Designing a nanobody against a PemK-like toxin

Binding this site means matching greasy side chains, backbone groups and charges within one small area. The target is a PemK-like plasmid maintenance toxin from Pseudomonadota, and the site spans strands and a neighboring helix, with hydrophobic residues flanked by acidic and basic ones.

Target sequence: MLPTEPKVGWVFRYSYLWHWQHLEGREEGDKDRPALVLAIVETTEDGTPAVRVLPVTHTPPSDPGDAIEIPPATKRRLGLDDERSWIVLTESNRFVWPGPDVRPIDTETGYLGPLPPALFEEIKRRFVELARGQRHRATARSE

Starting nanobody: QVQLQESGGGLVQPGGSLRLSCAASGTDVELSSMGWYRQAPGKERELVASIFLLGGTKYAESVEGRFTISRDNVKNTLYLQMNSLKPEDTAMYYCRDINSGSWGQGTQVTVSS

Predicted complex (target, then binder):
Amino acid sequence: MLPTEPKVGWVFRYSYLWHWQHLEGREEGDKDRPALVLAIVETTEDGTPAVRVLPVTHTPPSDPGDAIEIPPATKRRLGLDDERSWIVLTESNRFVWPGPDVRPIDTETGYLGPLPPALFEEIKRRFVELARGQRHRATARSE
Amino acid sequence: QVQLQESGGGLVQPGGSLRLSCAASGTDVELSSMGWYRQAPGKERELVASIFLLGGTKYAESVEGRFTISRDNVKNTLYLQMNSLKPEDTAMYYCRDINSGSWGQGTQVTVSS
């Protein structure tokens, strides 16, 4: 099932396009991965929302400030694997919801679930700090 | 639970100015995408202005250059400064926390001679 509306603070499956892939001229990511709906960042003339999403990775950050680790209990509740995971703060994808890269999953909502509110608030604060320090890259997705 | 309360609407003559306020609780206006919308009788609700998580703004073409969206993070309040008002700006104006989808109750703006 595909999620019909963006749910800010919720995790879904998505074919994320890394910034380095974008710089190579690629328009599609290599695989599906969990991603977080960080914010609705635009509404088109007809009311269709555009979102900013952050990727989840198993790669630890080189700089601790570049990502935030998802706690094991949250990973279990979301149905993620047992490997350590981080929400990357240094880049994002932006697109009109839902777009062609959102992937269906077998849940009632089409989402894996929400982050705990306190964790999501911390992600937002750290994201804003990092972006104001010009350590963030946004990639616009077509369609 | 997000709560939004608009104020500052009223009756004004063409060319006049008003400043709308939206006091927020249950959300942090600095850490959210916020917007002002309006609805004239018999029309659909439309976006007037928005301010994003990182402070960028967007305006409807019909109000650009006349309206300014801003926020006061200490008072947790969103503002809409409306200058050079026209009869076509007559509408109920609504504050929205775009990220949560929550709406205020609205404040009426009437521009009439």

All structures here are computed, and every effect on binding is a judgment from a modelled interface, not a measurement. Residues are numbered sequentially along each chain, without an antibody numbering scheme. Each trial changes the nanobody and is compared with the working design, the best so far.

Trial 1. Binder Ile98, in CDR3, packs against target Ile40. What does Ile98→Leu do?

Result: The variant ranks about level with the working design, so Ile98 stays. Leucine only grazes Ile40, which suggests that close packing here matters little.

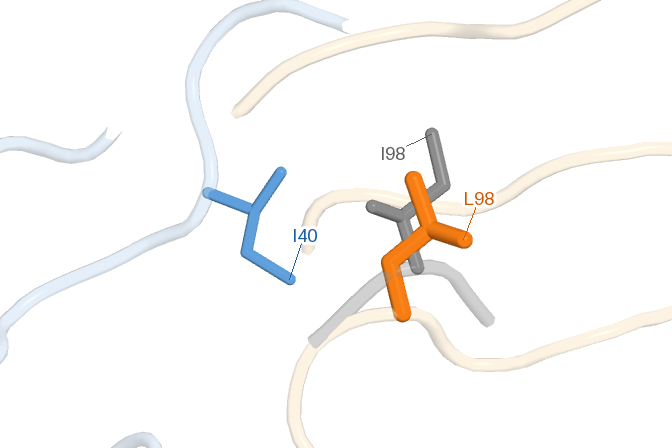
Ile98→Leu beside target Ile40, with the old side chain gray, the new one orange and target residues blue. Dashes in these pictures mark polar contacts in a single prediction; the description keeps to bonds found in a majority of the models.

Trial 2. Binder Asn99, in CDR3, rests on target Val8 and hydrogen-bonds to the backbone of target Ile40. How does Asn99→Asp fare?

Result: The change is expected to enhance affinity and joins the working design. Aspartate keeps the same contacts, and the backbone of binder Leu31 gains a hydrogen bond to target Lys124. A carboxylate of nearly the same shape as the amide may be a better partner for a backbone NH.

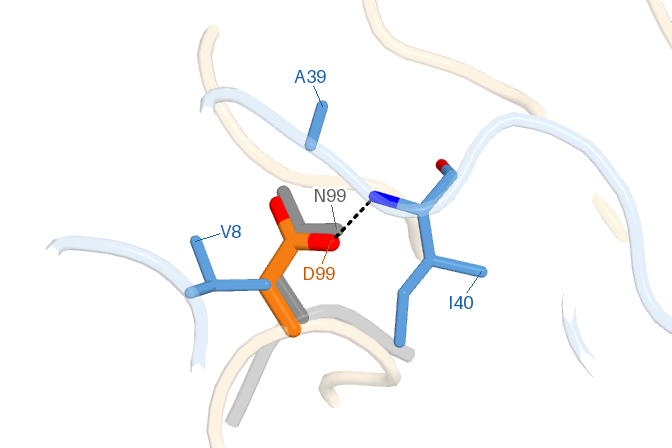
Asn99→Asp with target Val8, Ala39 and Ile40.

Trial 3. Binder Ser33, in CDR1, also hydrogen-bonds to the backbone of target Ile40. What follows from Ser33→Arg?

Result: This variant scores far below the working design and is dropped. It has no reliable modelled pose, probably because a long, charged side chain cannot fit where serine meets the strand.

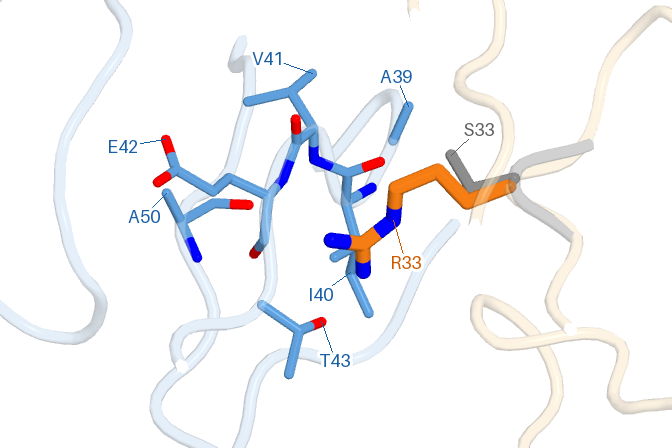
Ser33→Arg laid onto the earlier design's pose, with target Ala39 through Thr43 and Ala50.

Trial 4. Binder Leu54, in CDR2, lies against Phe127, Val128 and Ala131 on the target helix. What is the effect of Leu54→Phe?

Result: A much weaker binder is expected, so Leu54 remains. No convincing binding position emerges. Both residues are hydrophobic, so the likely trouble is the bulk and rigid shape of the ring.

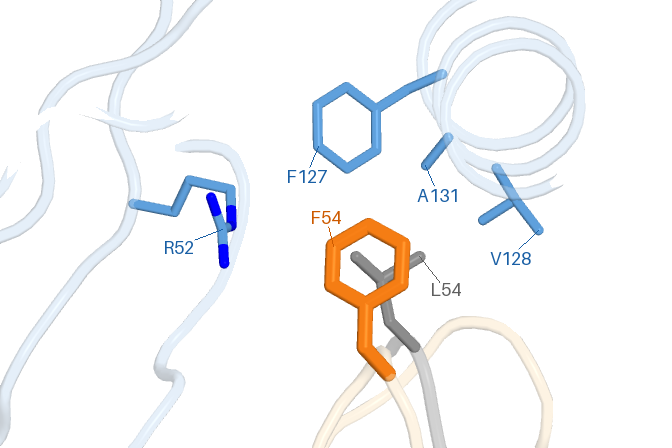
Leu54→Phe with target Arg52, Phe127, Val128 and Ala131.

Trial 5. Binder Asp28, in CDR1, makes no lasting contact with the target. How does Asp28→Thr compare?

Result: It ranks far higher and is carried forward alongside Asp99. Thr28 hydrogen-bonds to target Glu121, and binder Leu31 now packs against that glutamate too, while binder Glu30 loses its salt bridge to target Arg132. Replacing a negative charge with a hydroxyl plausibly turns repulsion from Glu121 into attraction.

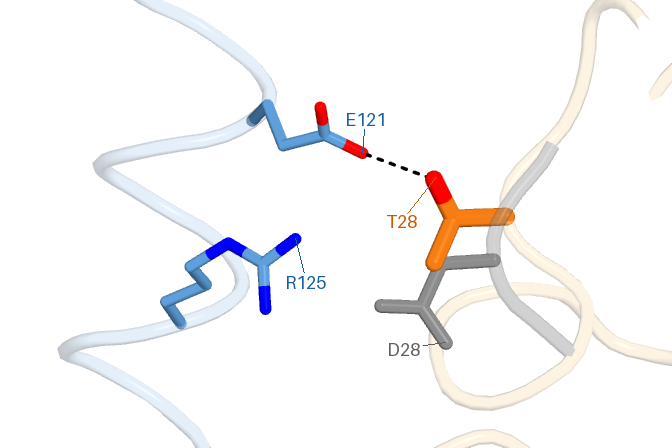
Asp28→Thr with target Glu121 and Arg125.

Trial 6. With Thr28 and Asp99 in place, binder Ile98 still packs on target Ile40. What does Ile98→Leu do in this setting?

Result: No real difference in affinity is expected, and isoleucine is retained. Leucine just brushes target Ile40 and Thr43. Either branched side chain seems adequate.

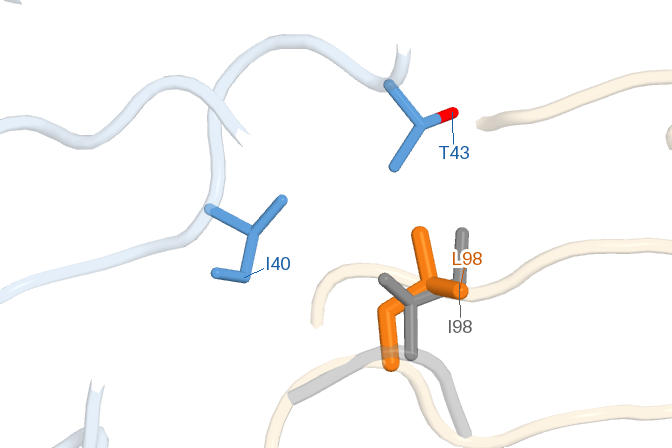
Ile98→Leu with target Ile40 and Thr43.

Trial 7. Binder Leu53, in CDR2, touches Leu38 and Ala39 on a target strand and Phe127 and Val128 on the helix. What happens with Leu53→Gly?

Result: The change is expected to hurt badly and is discarded. The model cannot place this variant with confidence. Glycine probably leaves the hydrophobic patch between strand and helix unfilled, and may also loosen the loop.

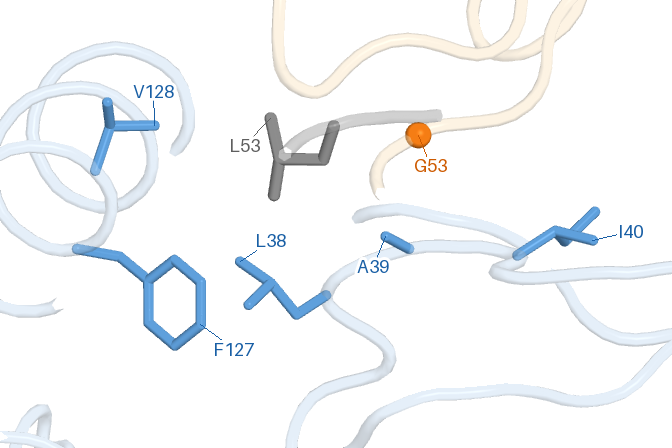
Leu53→Gly with target Leu38, Ala39, Ile40, Phe127 and Val128.

Trial 8. Binder Ser100, in CDR3, has no consistent partner on the target. How does Ser100→Thr fare?

Result: It scores about the same, leaving the working design as it is. Threonine finds no steady partner either, so its extra methyl group presumably has nothing to pack against.

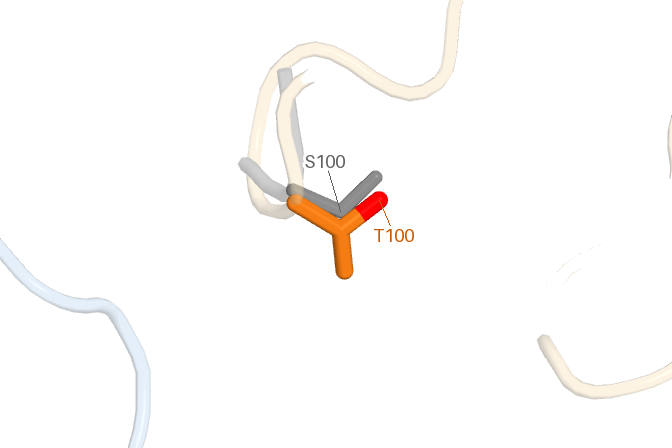
Ser100→Thr, with no target residue near enough to draw.

Trial 9. Binder Leu31, in CDR1, packs against target Glu121, Lys124 and Arg125, and its backbone hydrogen-bonds to Lys124. What comes of Leu31→Met?

Result: Affinity is expected to fall sharply, and Leu31 stays. Methionine keeps the backbone bond but packs on target Lys124 and Val128, leaving Glu121 and Arg125. Binder Thr28 loses its bond to Glu121, while binder Glu30 regains its salt bridge to target Arg132. Leucine's branched shape may hold CDR1 where Thr28 can reach its partner, and the salt bridge appears to be poor compensation.

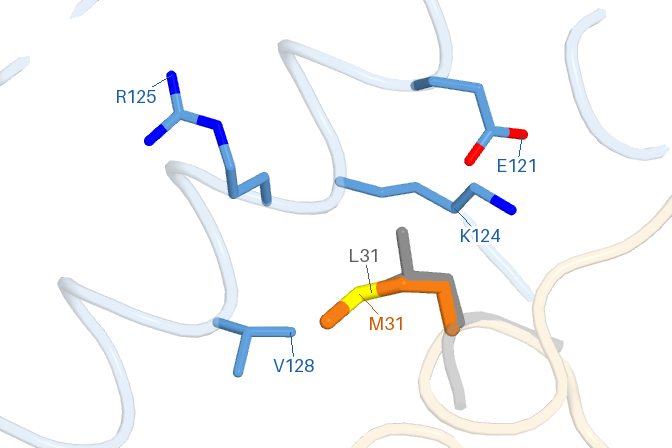
Leu31→Met with target Glu121, Lys124, Arg125 and Val128.

Trial 10. Binder Lys58, in CDR2, hydrogen-bonds to the backbone of target Thr43 in the working design. What does Lys58→Arg do?

Result: The two designs rank roughly alike, and lysine is kept. Arginine forms a salt bridge with target Glu42 instead, as lysine did in the starting design. Either long, positive side chain appears to suit this acidic stretch.

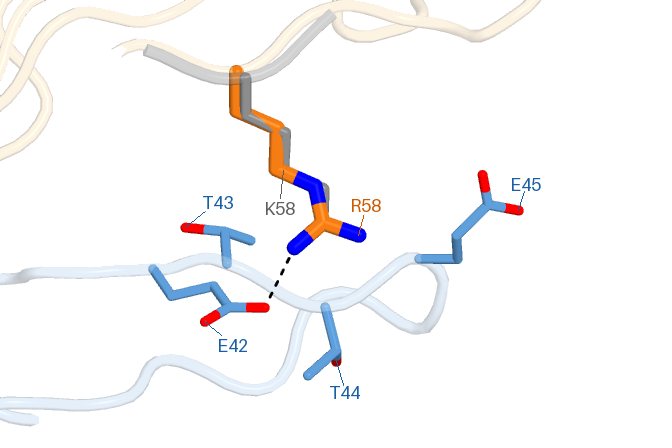
Lys58→Arg with target Glu42, Thr43, Thr44 and Glu45.

Trial 11. Binder Gly56, in CDR2, makes no persistent contact with the target. What is the effect of Gly56→Asp?

Result: The variant is expected to be a stronger binder and becomes the working design. Aspartate has no steady target contact either, so the contacts do not explain the gain. An effect on loop shape or overall charge is possible.

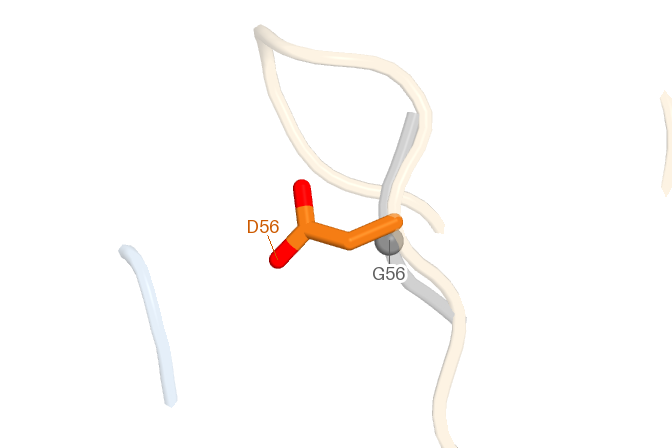
Gly56→Asp, with no target residue near enough to draw.

Trial 12. Binder Ser33 retains its hydrogen bond to the backbone of target Ile40. How does Ser33→Phe compare?

Result: It ranks far lower and is set aside. The ring packs on Ile40, but the serine's hydrogen bond is gone. Binder Ile98 also loses its packing on Ile40, and binder Asp99 its bond to that backbone. The bulky ring seems to push CDR3 off the strand.

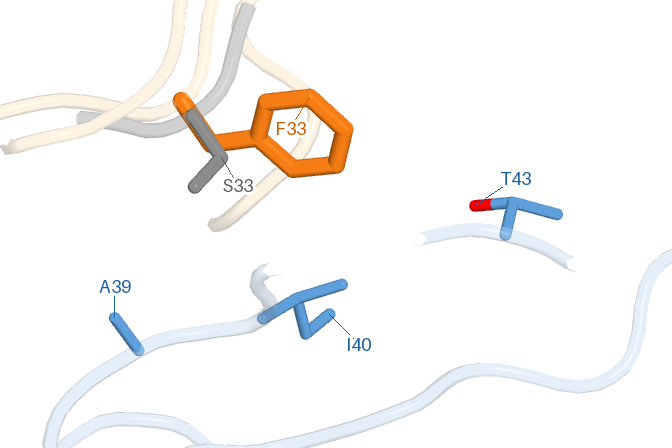
Ser33→Phe with target Ala39, Ile40 and Thr43.

Trial 13. Binder Asp99 lies against target Val8 and hydrogen-bonds to the backbone of target Ile40. What follows from Asp99→Leu?

Result: The change is expected to reduce affinity greatly, so Asp99 remains. The modelled complex has no dependable arrangement. Leucine branches like aspartate but cannot hydrogen-bond through its side chain, which probably leaves the target backbone without a partner.

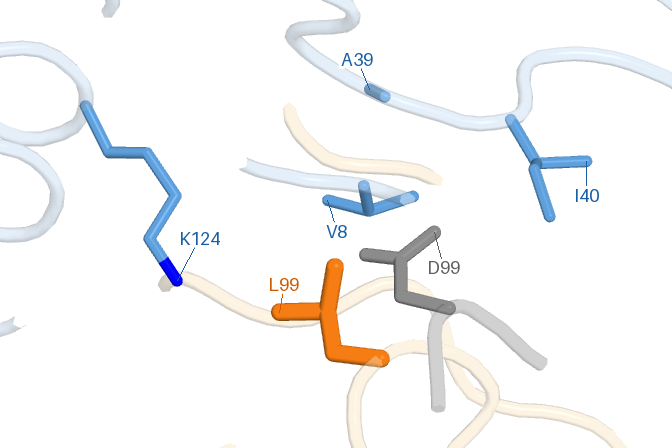
Asp99→Leu with target Val8, Ala39, Ile40 and Lys124.

Trial 14. Starting from the same Asp99, with its contacts to target Val8 and the Ile40 backbone, what does Asp99→Thr do?

Result: Threonine scores far below aspartate and is not adopted. It still packs on Val8 but loses the hydrogen bond. Polarity alone seems insufficient, perhaps because the hydroxyl lacks the reach of asparagine or aspartate.

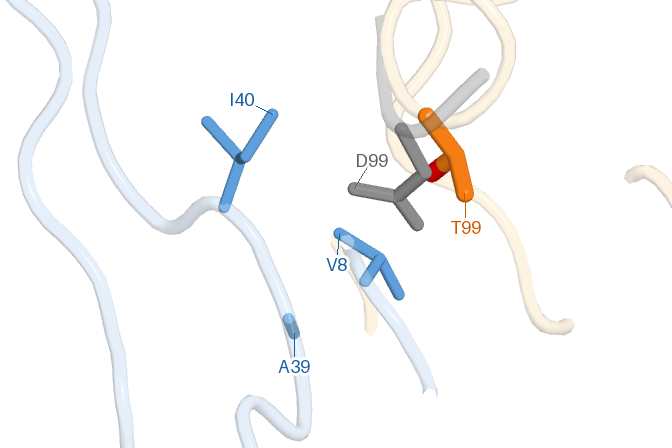
Asp99→Thr with target Val8, Ala39 and Ile40.

Trial 15. Now that Asp56 is present, binder Ser100 still has no stable target contact. What happens with Ser100→Thr?

Result: The change is expected to make little difference, and serine stays. Threonine remains without a steady partner. Binder Glu30 picks up a salt bridge to target Arg125, apparently with little benefit.

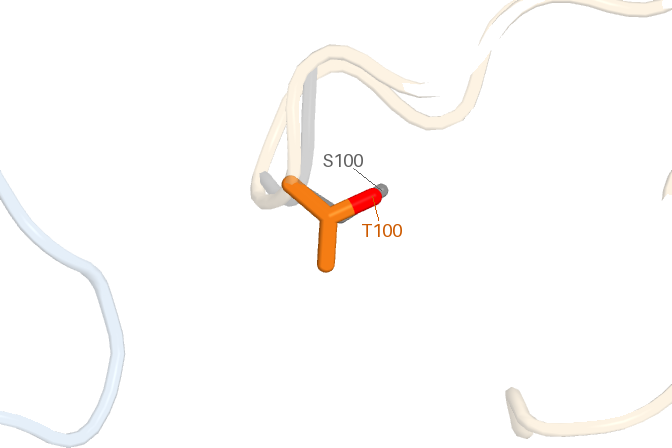
Ser100→Thr, with no target residue close enough to appear.

Trial 16. Binder Ser33 hydrogen-bonds to the target strand at the Ile40 backbone. How does Ser33→Ile fare?

Result: It is expected to hurt a great deal and is not kept. No trustworthy pose is found. Like arginine and phenylalanine, isoleucine is larger than serine and lacks its hydroxyl, so crowding, the lost bond or both may be responsible.

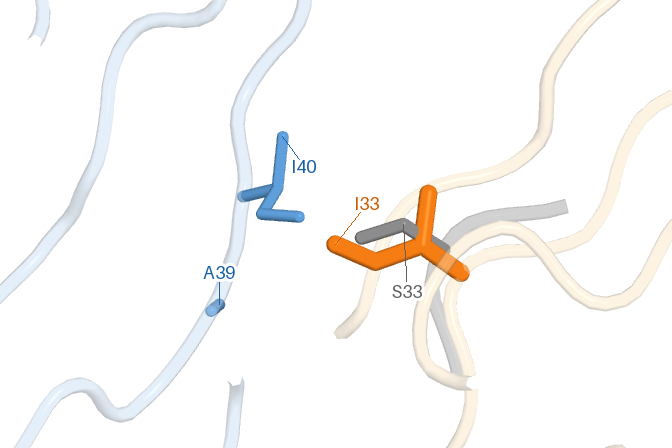
Ser33→Ile with target Ala39 and Ile40.

The best design overall carries Asp28→Thr/Gly56→Asp/Asn99→Asp. It ranks far above the starting nanobody, and its interface is predicted with confidence.

Final nanobody: QVQLQESGGGLVQPGGSLRLSCAASGTTVELSSMGWYRQAPGKERELVASIFLLGDTKYAESVEGRFTISRDNVKNTLYLQMNSLKPEDTAMYYCRDIDSGSWGQGTQVTVSS

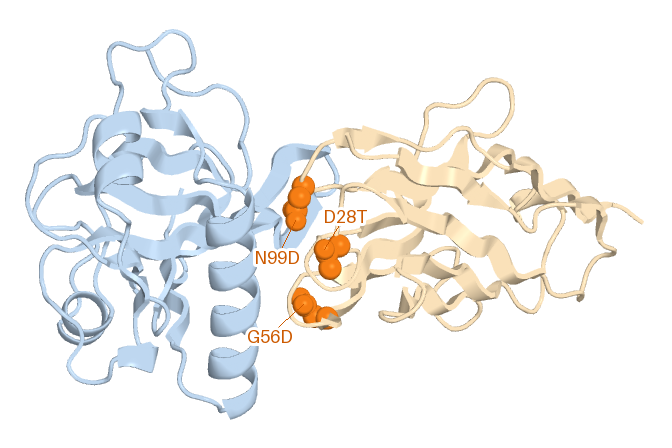
The whole final complex, with the target pale blue, the binder pale orange and side chains that differ from the start as orange spheres.

The predictions favor a hydrophobic center held between precise polar contacts. Binder Leu53 and Leu54 cover the patch formed by target Leu38, Ala39, Phe127, Val128 and Ala131, while Phe52, never varied, lies along target Ile40 to Glu42. The backbone of target Ile40 is best served by a small serine at binder position 33 and an aspartate at 99. On the target helix, the favored pairing is Thr28 bonded to Glu121, with Leu31 packed on Glu121, Lys124 and Arg125.

Elsewhere the binder has more latitude: isoleucine or leucine at 98, lysine or arginine at 58 near target Glu42, and serine or threonine at 100. Aspartate is favored over glycine at 56 without a clear contact to explain it. The predictions argue against larger residues at 33, leucine or threonine at 99, glycine at 53, phenylalanine at 54, methionine at 31 and aspartate at 28. They also give little reason to pursue salt bridges from binder Glu30, least of all at the cost of the hydrogen bond to target Glu121.